Client: The target is the bacterial hydrogenase nickel incorporation protein HypA.

Target sequence: MHETALVKNLIHKLQRVCVEEKAERVVEVSVWLGALCHMSPDHFTEHFLQEASGTCAEHARLRIEASDDIDDPNAQDVLLQSLELETNDEALP

Starting nanobody, numbered sequentially: EVKLVESGGGLVQPGGSLRLSCAASGRTFLLPEMGWYRQTPGKQRDLVAGISVGGRTDYGDSVKGRFTISRDNTKNTVYLQMNSLKPEDTAVYYCAAAALRLDDDGVTFYWGQGTQVTVSS

Co-folded model of the target and the binder:
């Protein structure tokens, strides 16, 4: 998958989550890069900043963990591990 | 690494209720998918209930109407309310969480250690 398409998919998912959770913005996105995914943290960051501009994720902090374990079952993958949202949560638990 | 801690299992009589909890490590951890699976003695692990970050739920056929999954995003915790328990609900219950693979929308699972639920007279 092309690097830009992968990041565009991430941004679309973040925007959908913001709508579903009635979030005002994405505060943090945690991503894990497999050793064989062919994308460096710098390349991921560059694409993310470009694609997040003008969206609810524009100012999100990126937390990137890059694996060097080529034997990991997800070595070829890029994983969305977690995210943090800023919400106006009026509902009780 | 993601860590999941289950609680709430135990021994209960038929018709009784239990509430399972699963806390994910870290308070910034809002996983796209979380859920519960169970493994009965001598059988494979089966889906009990799943819940998405948006609140969409899915249930195994044998528990629909009796079990309810919910989540509290402020505590990174999911719950399983189990009502009208039957002896066939006896199993080890595992909390599960999924990280999303961005290139194919697949998931990779993280599992808790499990909590025993026993329904017996």
């Amino acid at each position: 998958m092309h690097e830009t398409a992968l990041v565009k998919n991430l941004i679309h998912k973040l925007q959908r989550v913001c709508v579903e959770e009635k979030a005002e913005r994405v505060v943090e996105v945690s991503v894990w890069l497999g050793a064989l995914c062919h994308m460096s943290p710098d390349h991921f960051t560059e694409h993310f900043l470009q694609e997040a501009s003008g969206t609810c994720a524009e100012h999100a902090r990126l937390r990137i963990e890059a694996s060097d374990d080529i034997d990991d079952p997800n070595a070829q993958d890029v994983l969305l591990q977690s995210l943090e949202l800023e919400t106006n949560d009026e509902a009780l638990p | 690494e993601v860590k999941l801690v289950e609680s709430g299992g135990g021994l209960v009589q038929p018709g009784g209720s239990l509430r399972l909890s699963c806390a994910a490590s870290g308070r910034t951890f809002l996983l796209p998918e979380m859920g519960w699976y169970r493994q009965t003695p001598g059988k494979q692990r089966d889906l009990v209930a799943g819940i998405s970050v948006g609140g969409r739920t899915d249930y195994g056929d044998s528990v629909k109407g009796r079990f309810t999954i919910s989540r509290d995003n402020t505590k990174n915790t999911v719950y399983l309310q189990m009502n009208s328990l039957k002896p066939e609900d006896t199993a080890v219950y595992y909390c599960a969480a999924a990280a999303l693979r961005l290139d194919d929308d697949g998931v990779t699972f993280y599992w808790g250690q499990g909590t025993q639920v026993t329904v017996s007279s």

Consultant: Every structure and binding effect we discuss is computed rather than measured.

Client: How does a mutant with Ala99→Gly and Thr108→Ser in the binder's CDR3 fare?

Consultant: It scores below the starting design, which remains the parent. Ala99 rests against target Leu79, and Thr108 hydrogen-bonds to target Asn74. The mutant cannot be placed reliably; trimming both side chains may loosen the loop.

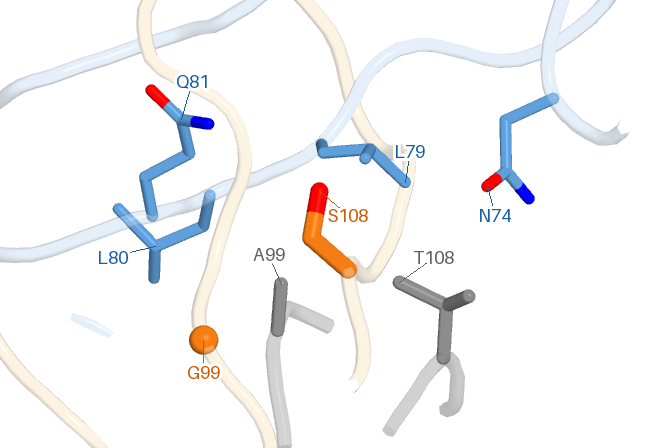
Ala99→Gly and Thr108→Ser, overlaid on the parent's pose, with old side chains gray, new ones orange, and target Asn74 and Leu79 to Gln81 blue. These views use one predicted model apiece and draw its polar contacts as dashes; the text goes by what most predictions agree on, which may be fewer bonds.

Client: What about Leu30→Ser in CDR1, with Ala99→Met and Leu102→Ile in CDR3?

Consultant: This mutant comes out far ahead in the prediction and becomes the parent. Position 30 trades packing against target Leu83 for a backbone hydrogen bond to Ser82, while position 99 shifts from target Leu79 to Gln81. Ile102 keeps leucine's contacts with target Leu6, Leu10, Val78 and Leu80 and adds Val31 and Leu79, though hydrogen bonding to Asn9 disappears. Its branching may suit this hydrophobic patch, but no substitution can be credited alone.

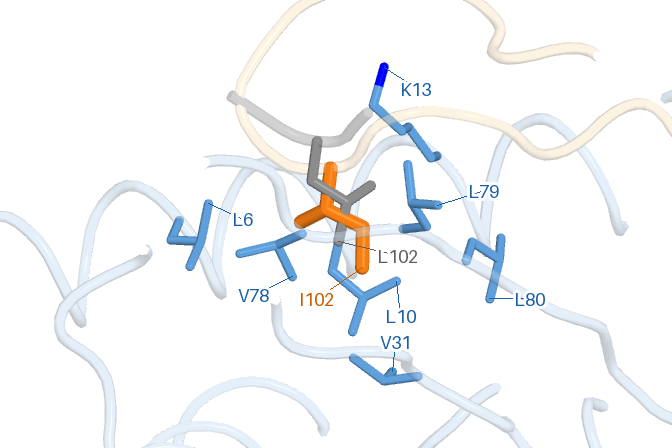
Leu102→Ile among target Leu6, Leu10, Val31 and Val78 to Leu80.

Client: And Ser52→Gly in CDR2 with Tyr110→Ser in CDR3?

Consultant: The pair is predicted to be very damaging, leaving no dependable pose. Glycine lacks the hydroxyl with which Ser52 can hydrogen-bond to target Glu21. Tyr110 only grazes target Asn74 and Leu79, though it might support its own loop.

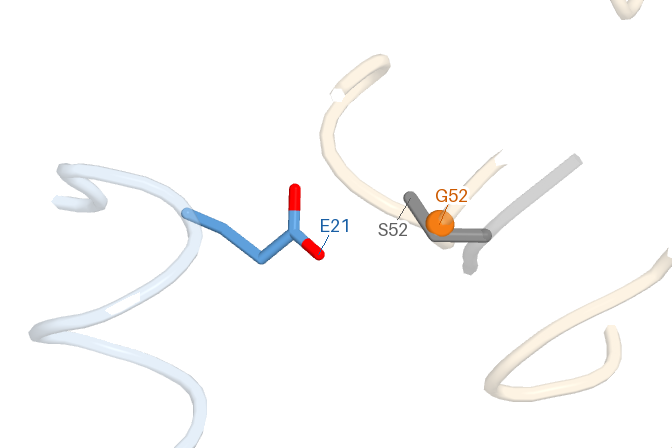
Ser52→Gly beside target Glu21.

Client: What happens with Met99→Leu and Ile102→Asn?

Consultant: The mutant underperforms badly in silico, and its placement is uncertain. Met99 lies against target Gln81 in the parent, and Ile102 sits among target leucines, where a polar amide is probably costly to bury.

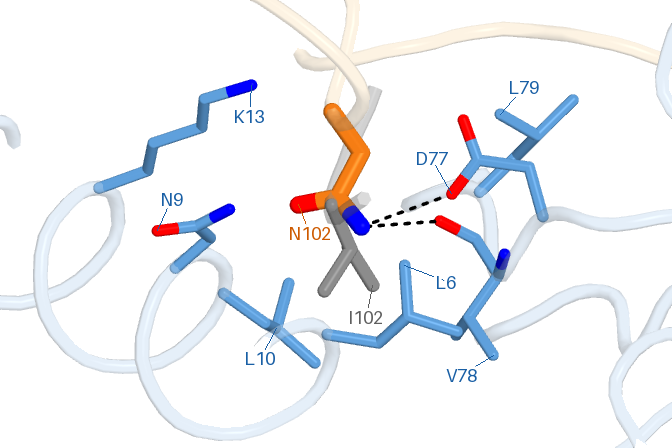
Ile102→Asn near target Leu6, Leu10, Val78 and Leu79.

Client: How about Leu31→Asn in CDR1 with Ser52→Lys?

Consultant: That scores far below the parent, without a trustworthy pose. Leu31 only brushes target Ser82, while Ser52 hydrogen-bonds to target Glu21. Lysine complements that charge but may be too long for the space.

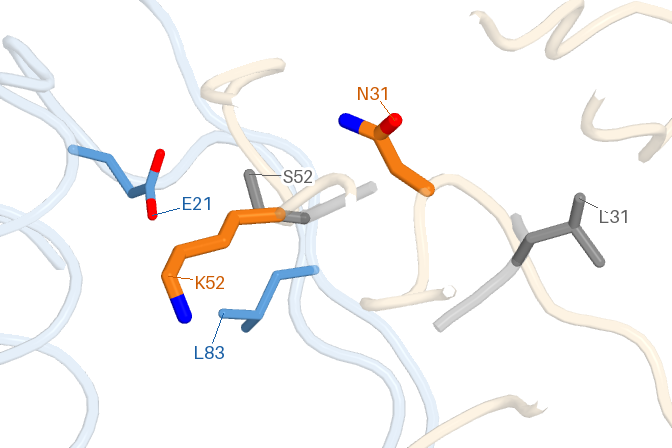
Ser52→Lys and Leu31→Asn with target Glu21 and Leu83.

Client: Suppose Ile102→Leu comes with Thr108→Tyr?

Consultant: The prediction puts it far behind and settles on no clear arrangement. Leucine at 102 does fit the target's hydrophobic patch in the starting design, so I suspect the bulky tyrosine contributes: it replaces a small threonine lying against target Leu79.

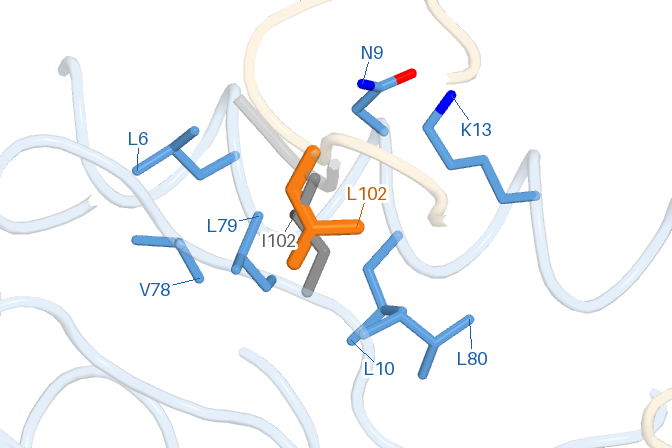
Ile102→Leu amid target Leu6, Leu10 and Val78 to Leu80.

Client: What do Leu31→Pro and Ser52→Thr do?

Consultant: They are predicted to be advantageous, and this mutant becomes the parent. Pro31 lightly touches target Gln81 to Leu83, and Thr52 preserves the hydrogen bond to target Glu21. Binder Ser30 now pairs backbones with target Leu83, which binder Pro32 also contacts, and binder Arg56 gains a salt bridge to target Glu20. Binder Arg101 stops packing against target Asp77. The more constrained residues may hold CDR1 and CDR2 in useful shapes.

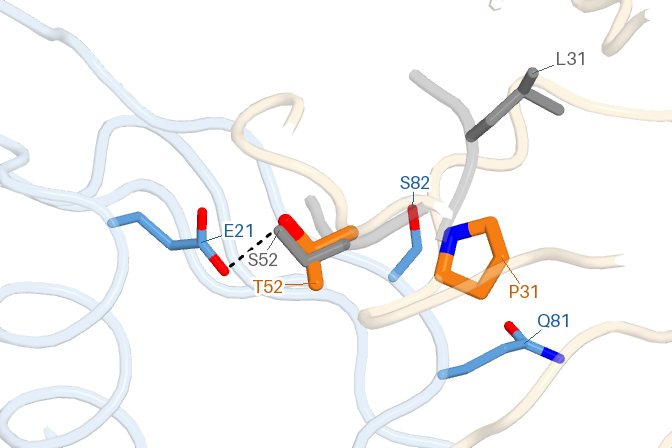
Leu31→Pro and Ser52→Thr by target Glu21, Gln81 and Ser82, with the old binder overlaid on the new pose.

Client: And Phe29→Gln, Pro31→Asn and Thr52→His together?

Consultant: They underperform heavily in silico, with no reliable complex to inspect. Plausibly the binder misses Phe29's ring against target Gln81, proline's rigidity, or Thr52's compact hydrogen bond to target Glu21.

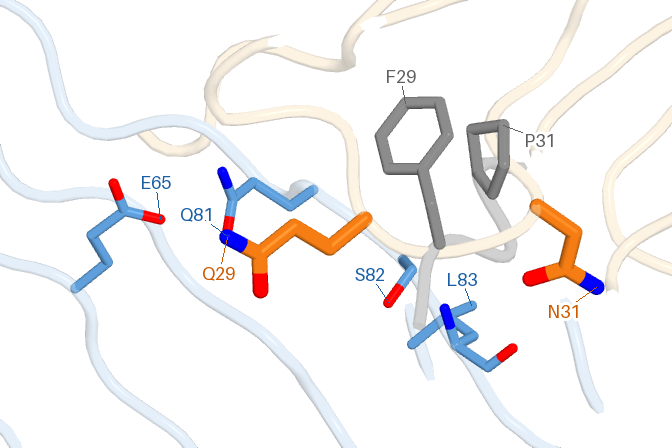
Phe29→Gln and Pro31→Asn near target Glu65 and Gln81 to Leu83.

Client: What of Arg56→Lys in CDR2, with Thr108→Asp and Tyr110→Asn?

Consultant: This mutant scores far below the parent. Arg56 forms salt bridges with target Glu20 and Glu21, whereas Lys56 finds no lasting contact. Asp108 hydrogen-bonds to target Asn74 but brings negative charge near target Asp77, probably causing repulsion. Asn110 loses tyrosine's light touch on target Gln81.

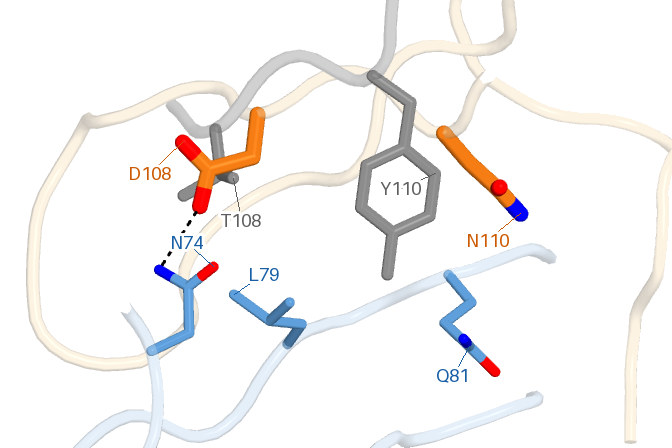
Thr108→Asp and Tyr110→Asn with target Asn74, Leu79 and Gln81.

Client: And Arg56→Lys paired with Ile102→Val?

Consultant: It comes out behind in the prediction. Lys56 retains a hydrogen bond to the backbone of target Glu20 but drops the salt bridges. The shorter Val102 stays in the hydrophobic patch yet no longer reaches target Val31 or Leu80. Either loss could matter.

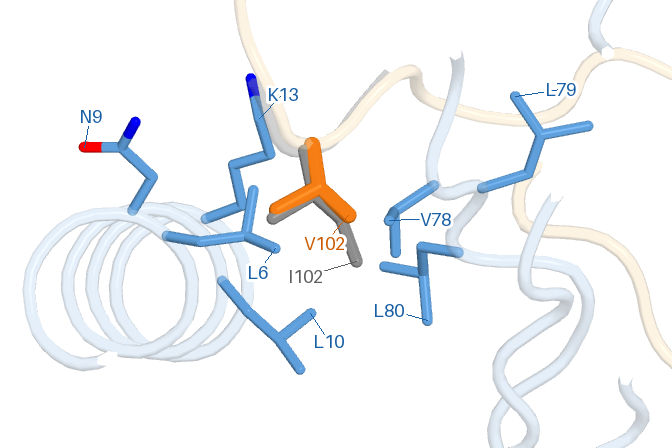
Ile102→Val among target Leu6, Asn9, Leu10 and Val78 to Leu80.

Client: How do Met99→Pro and Thr108→Asn fare?

Consultant: They are predicted to be severely damaging, and the pose is unresolved. Met99 leans on target Leu79 and Gln81, while Thr108 only skims target Asn74 and Leu79. Proline may distort the backbone beside binder Leu100, which pairs with target Leu80.

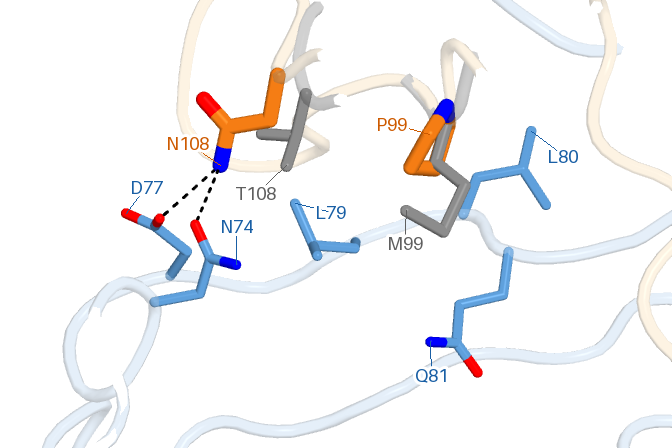
Met99→Pro and Thr108→Asn near target Asn74, Leu79 and Gln81.

Client: What about Ile102→Leu with Asp105→Gly in CDR3?

Consultant: The mutant underperforms in silico. Leu102 keeps the backbone hydrogen bonds, but its packing shrinks to target Leu10 and Val78. Gly105 forfeits the salt bridge to target Lys13. Binder Leu100 also loses its packing with target Leu80, and binder Arg101 its salt bridge to target Asp77, suggesting a less snug loop.

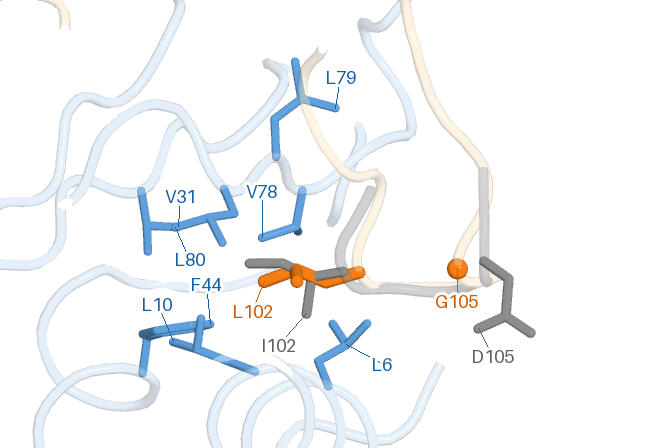
Ile102→Leu and Asp105→Gly, with target Leu6, Leu10, Val78 and Leu80.

Client: And Asp103→Ala with Asp104→Gly, in the same loop?

Consultant: This one outperforms the parent in silico and replaces it. Asp103 sits near the like-charged target Asp77, whereas Ala103 makes a backbone hydrogen bond to it. Gly104 keeps a backbone bond to target Lys13 and adds one to Asp77. Relieving repulsion probably lets the loop settle closer, although binder Arg101 loses its salt bridge to target Asp77, and binder Ile102 exchanges packing against target Val31 and Leu80 for Asn9.

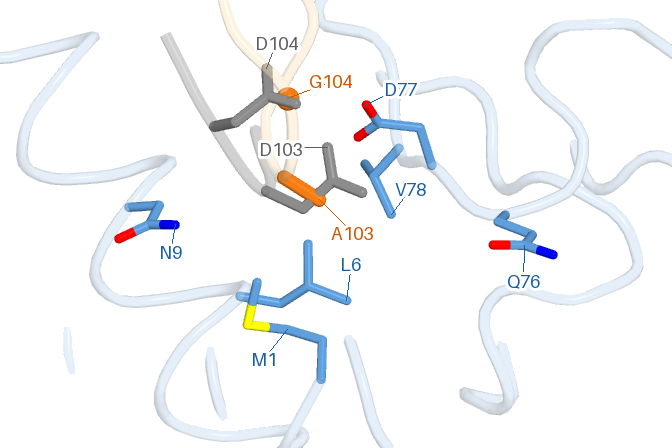
Asp103→Ala and Asp104→Gly near target Asn9, Gln76 and Asp77.

Client: What comes of Gly54→Arg in CDR2 with Ile102→Phe?

Consultant: It falls far behind in the prediction, with no convincing placement. Gly54's backbone hydrogen-bonds to target Glu21, perhaps leaving little room for arginine. Phenylalanine may overfill isoleucine's space between target Leu6, Leu10 and Val78.

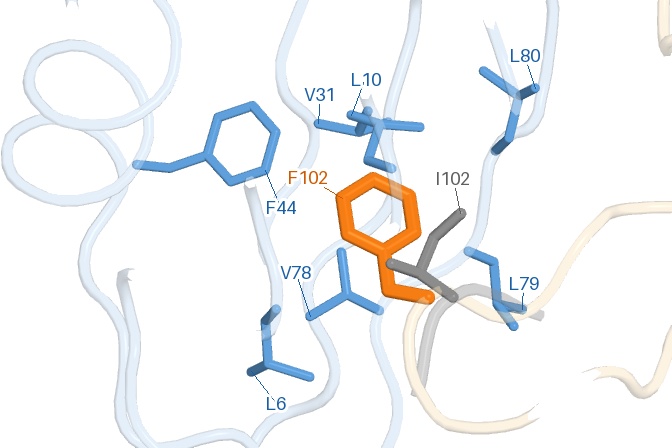
Ile102→Phe among target Leu6, Leu10, Phe44 and Val78.

Client: And Ile102→Phe with Arg56→Tyr?

Consultant: That also scores far below the parent and lacks a reliable pose. Tyrosine cannot reproduce Arg56's salt bridge to target Glu21. The recurring phenylalanine is a suspect, though it never appears alone.

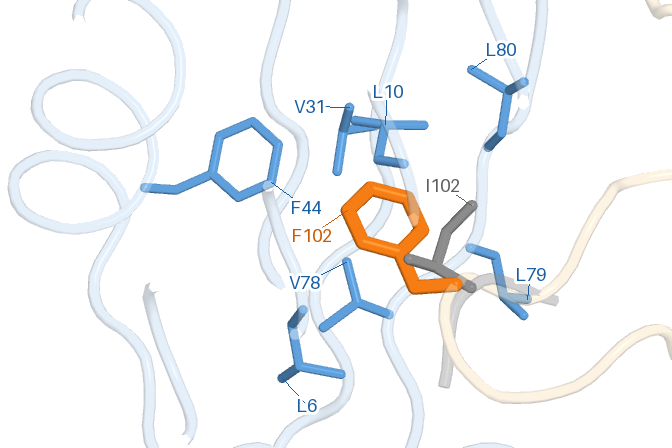
Ile102→Phe with target Val31, Phe44 and Val78 to Leu80.

Client: How about Arg27→Asn in CDR1 with Arg56→Asn?

Consultant: The pair is predicted to be damaging. Asn27 loses arginine's salt bridge to target Glu65 and hydrogen bond to target Gln81. Asn56 still reaches target Glu21, but a hydrogen bond replaces the salt bridge. Both length and charge seem useful here.

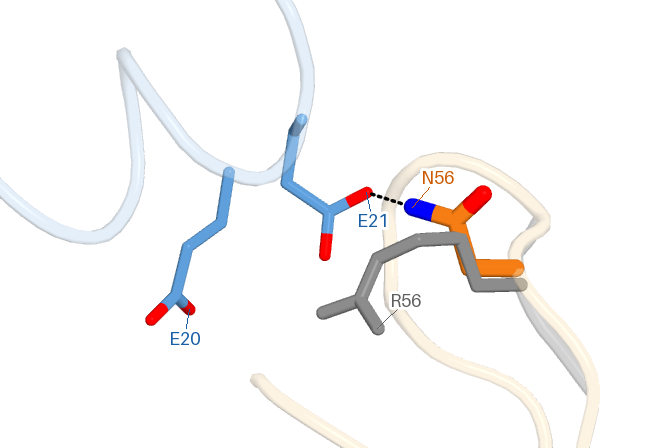
Arg56→Asn beside target Glu20 and Glu21.

Client: Which design is best overall?

Consultant: The one carrying Leu30→Ser, Leu31→Pro, Ser52→Thr, Ala99→Met, Leu102→Ile, Asp103→Ala and Asp104→Gly. It scores far above the start, with a confidently predicted interface.

Its sequence: EVKLVESGGGLVQPGGSLRLSCAASGRTFSPPEMGWYRQTPGKQRDLVAGITVGGRTDYGDSVKGRFTISRDNTKNTVYLQMNSLKPEDTAVYYCAAAMLRIAGDGVTFYWGQGTQVTVSS

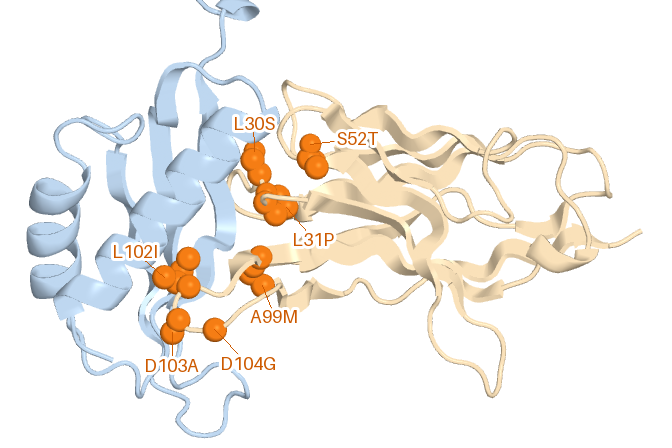
The final complex, target pale blue and binder pale orange, with side chains that differ from the start as orange spheres.

Client: So what does this target want from a binder?

Consultant: The predictions favor a CDR3 whose Leu100 and Ile102 pair backbones with target Leu80 and Val78, with isoleucine filling the hydrophobic patch between that strand and the helix bearing Leu6 and Leu10. They also favor methionine at 99 against target Gln81, small neutral residues at 103 and 104 near target Asp77, and threonine at 108 by target Asn74.

In CDR1, they favor Arg27 facing target Glu65, Phe29 against target Gln81, and Ser30 and Pro31 alongside target Leu83. In CDR2, compact Thr52 and Gly54 and positive Arg56 converge on target Glu21.

Because the substitutions come in groups, individual preferences remain inferences. The predictions argue against polar, aromatic, shorter or differently branched residues at binder position 102, proline at 99, bulk at 52, 54 or 108, replacing Arg27 or Arg56, and negative charge beside target Asp77.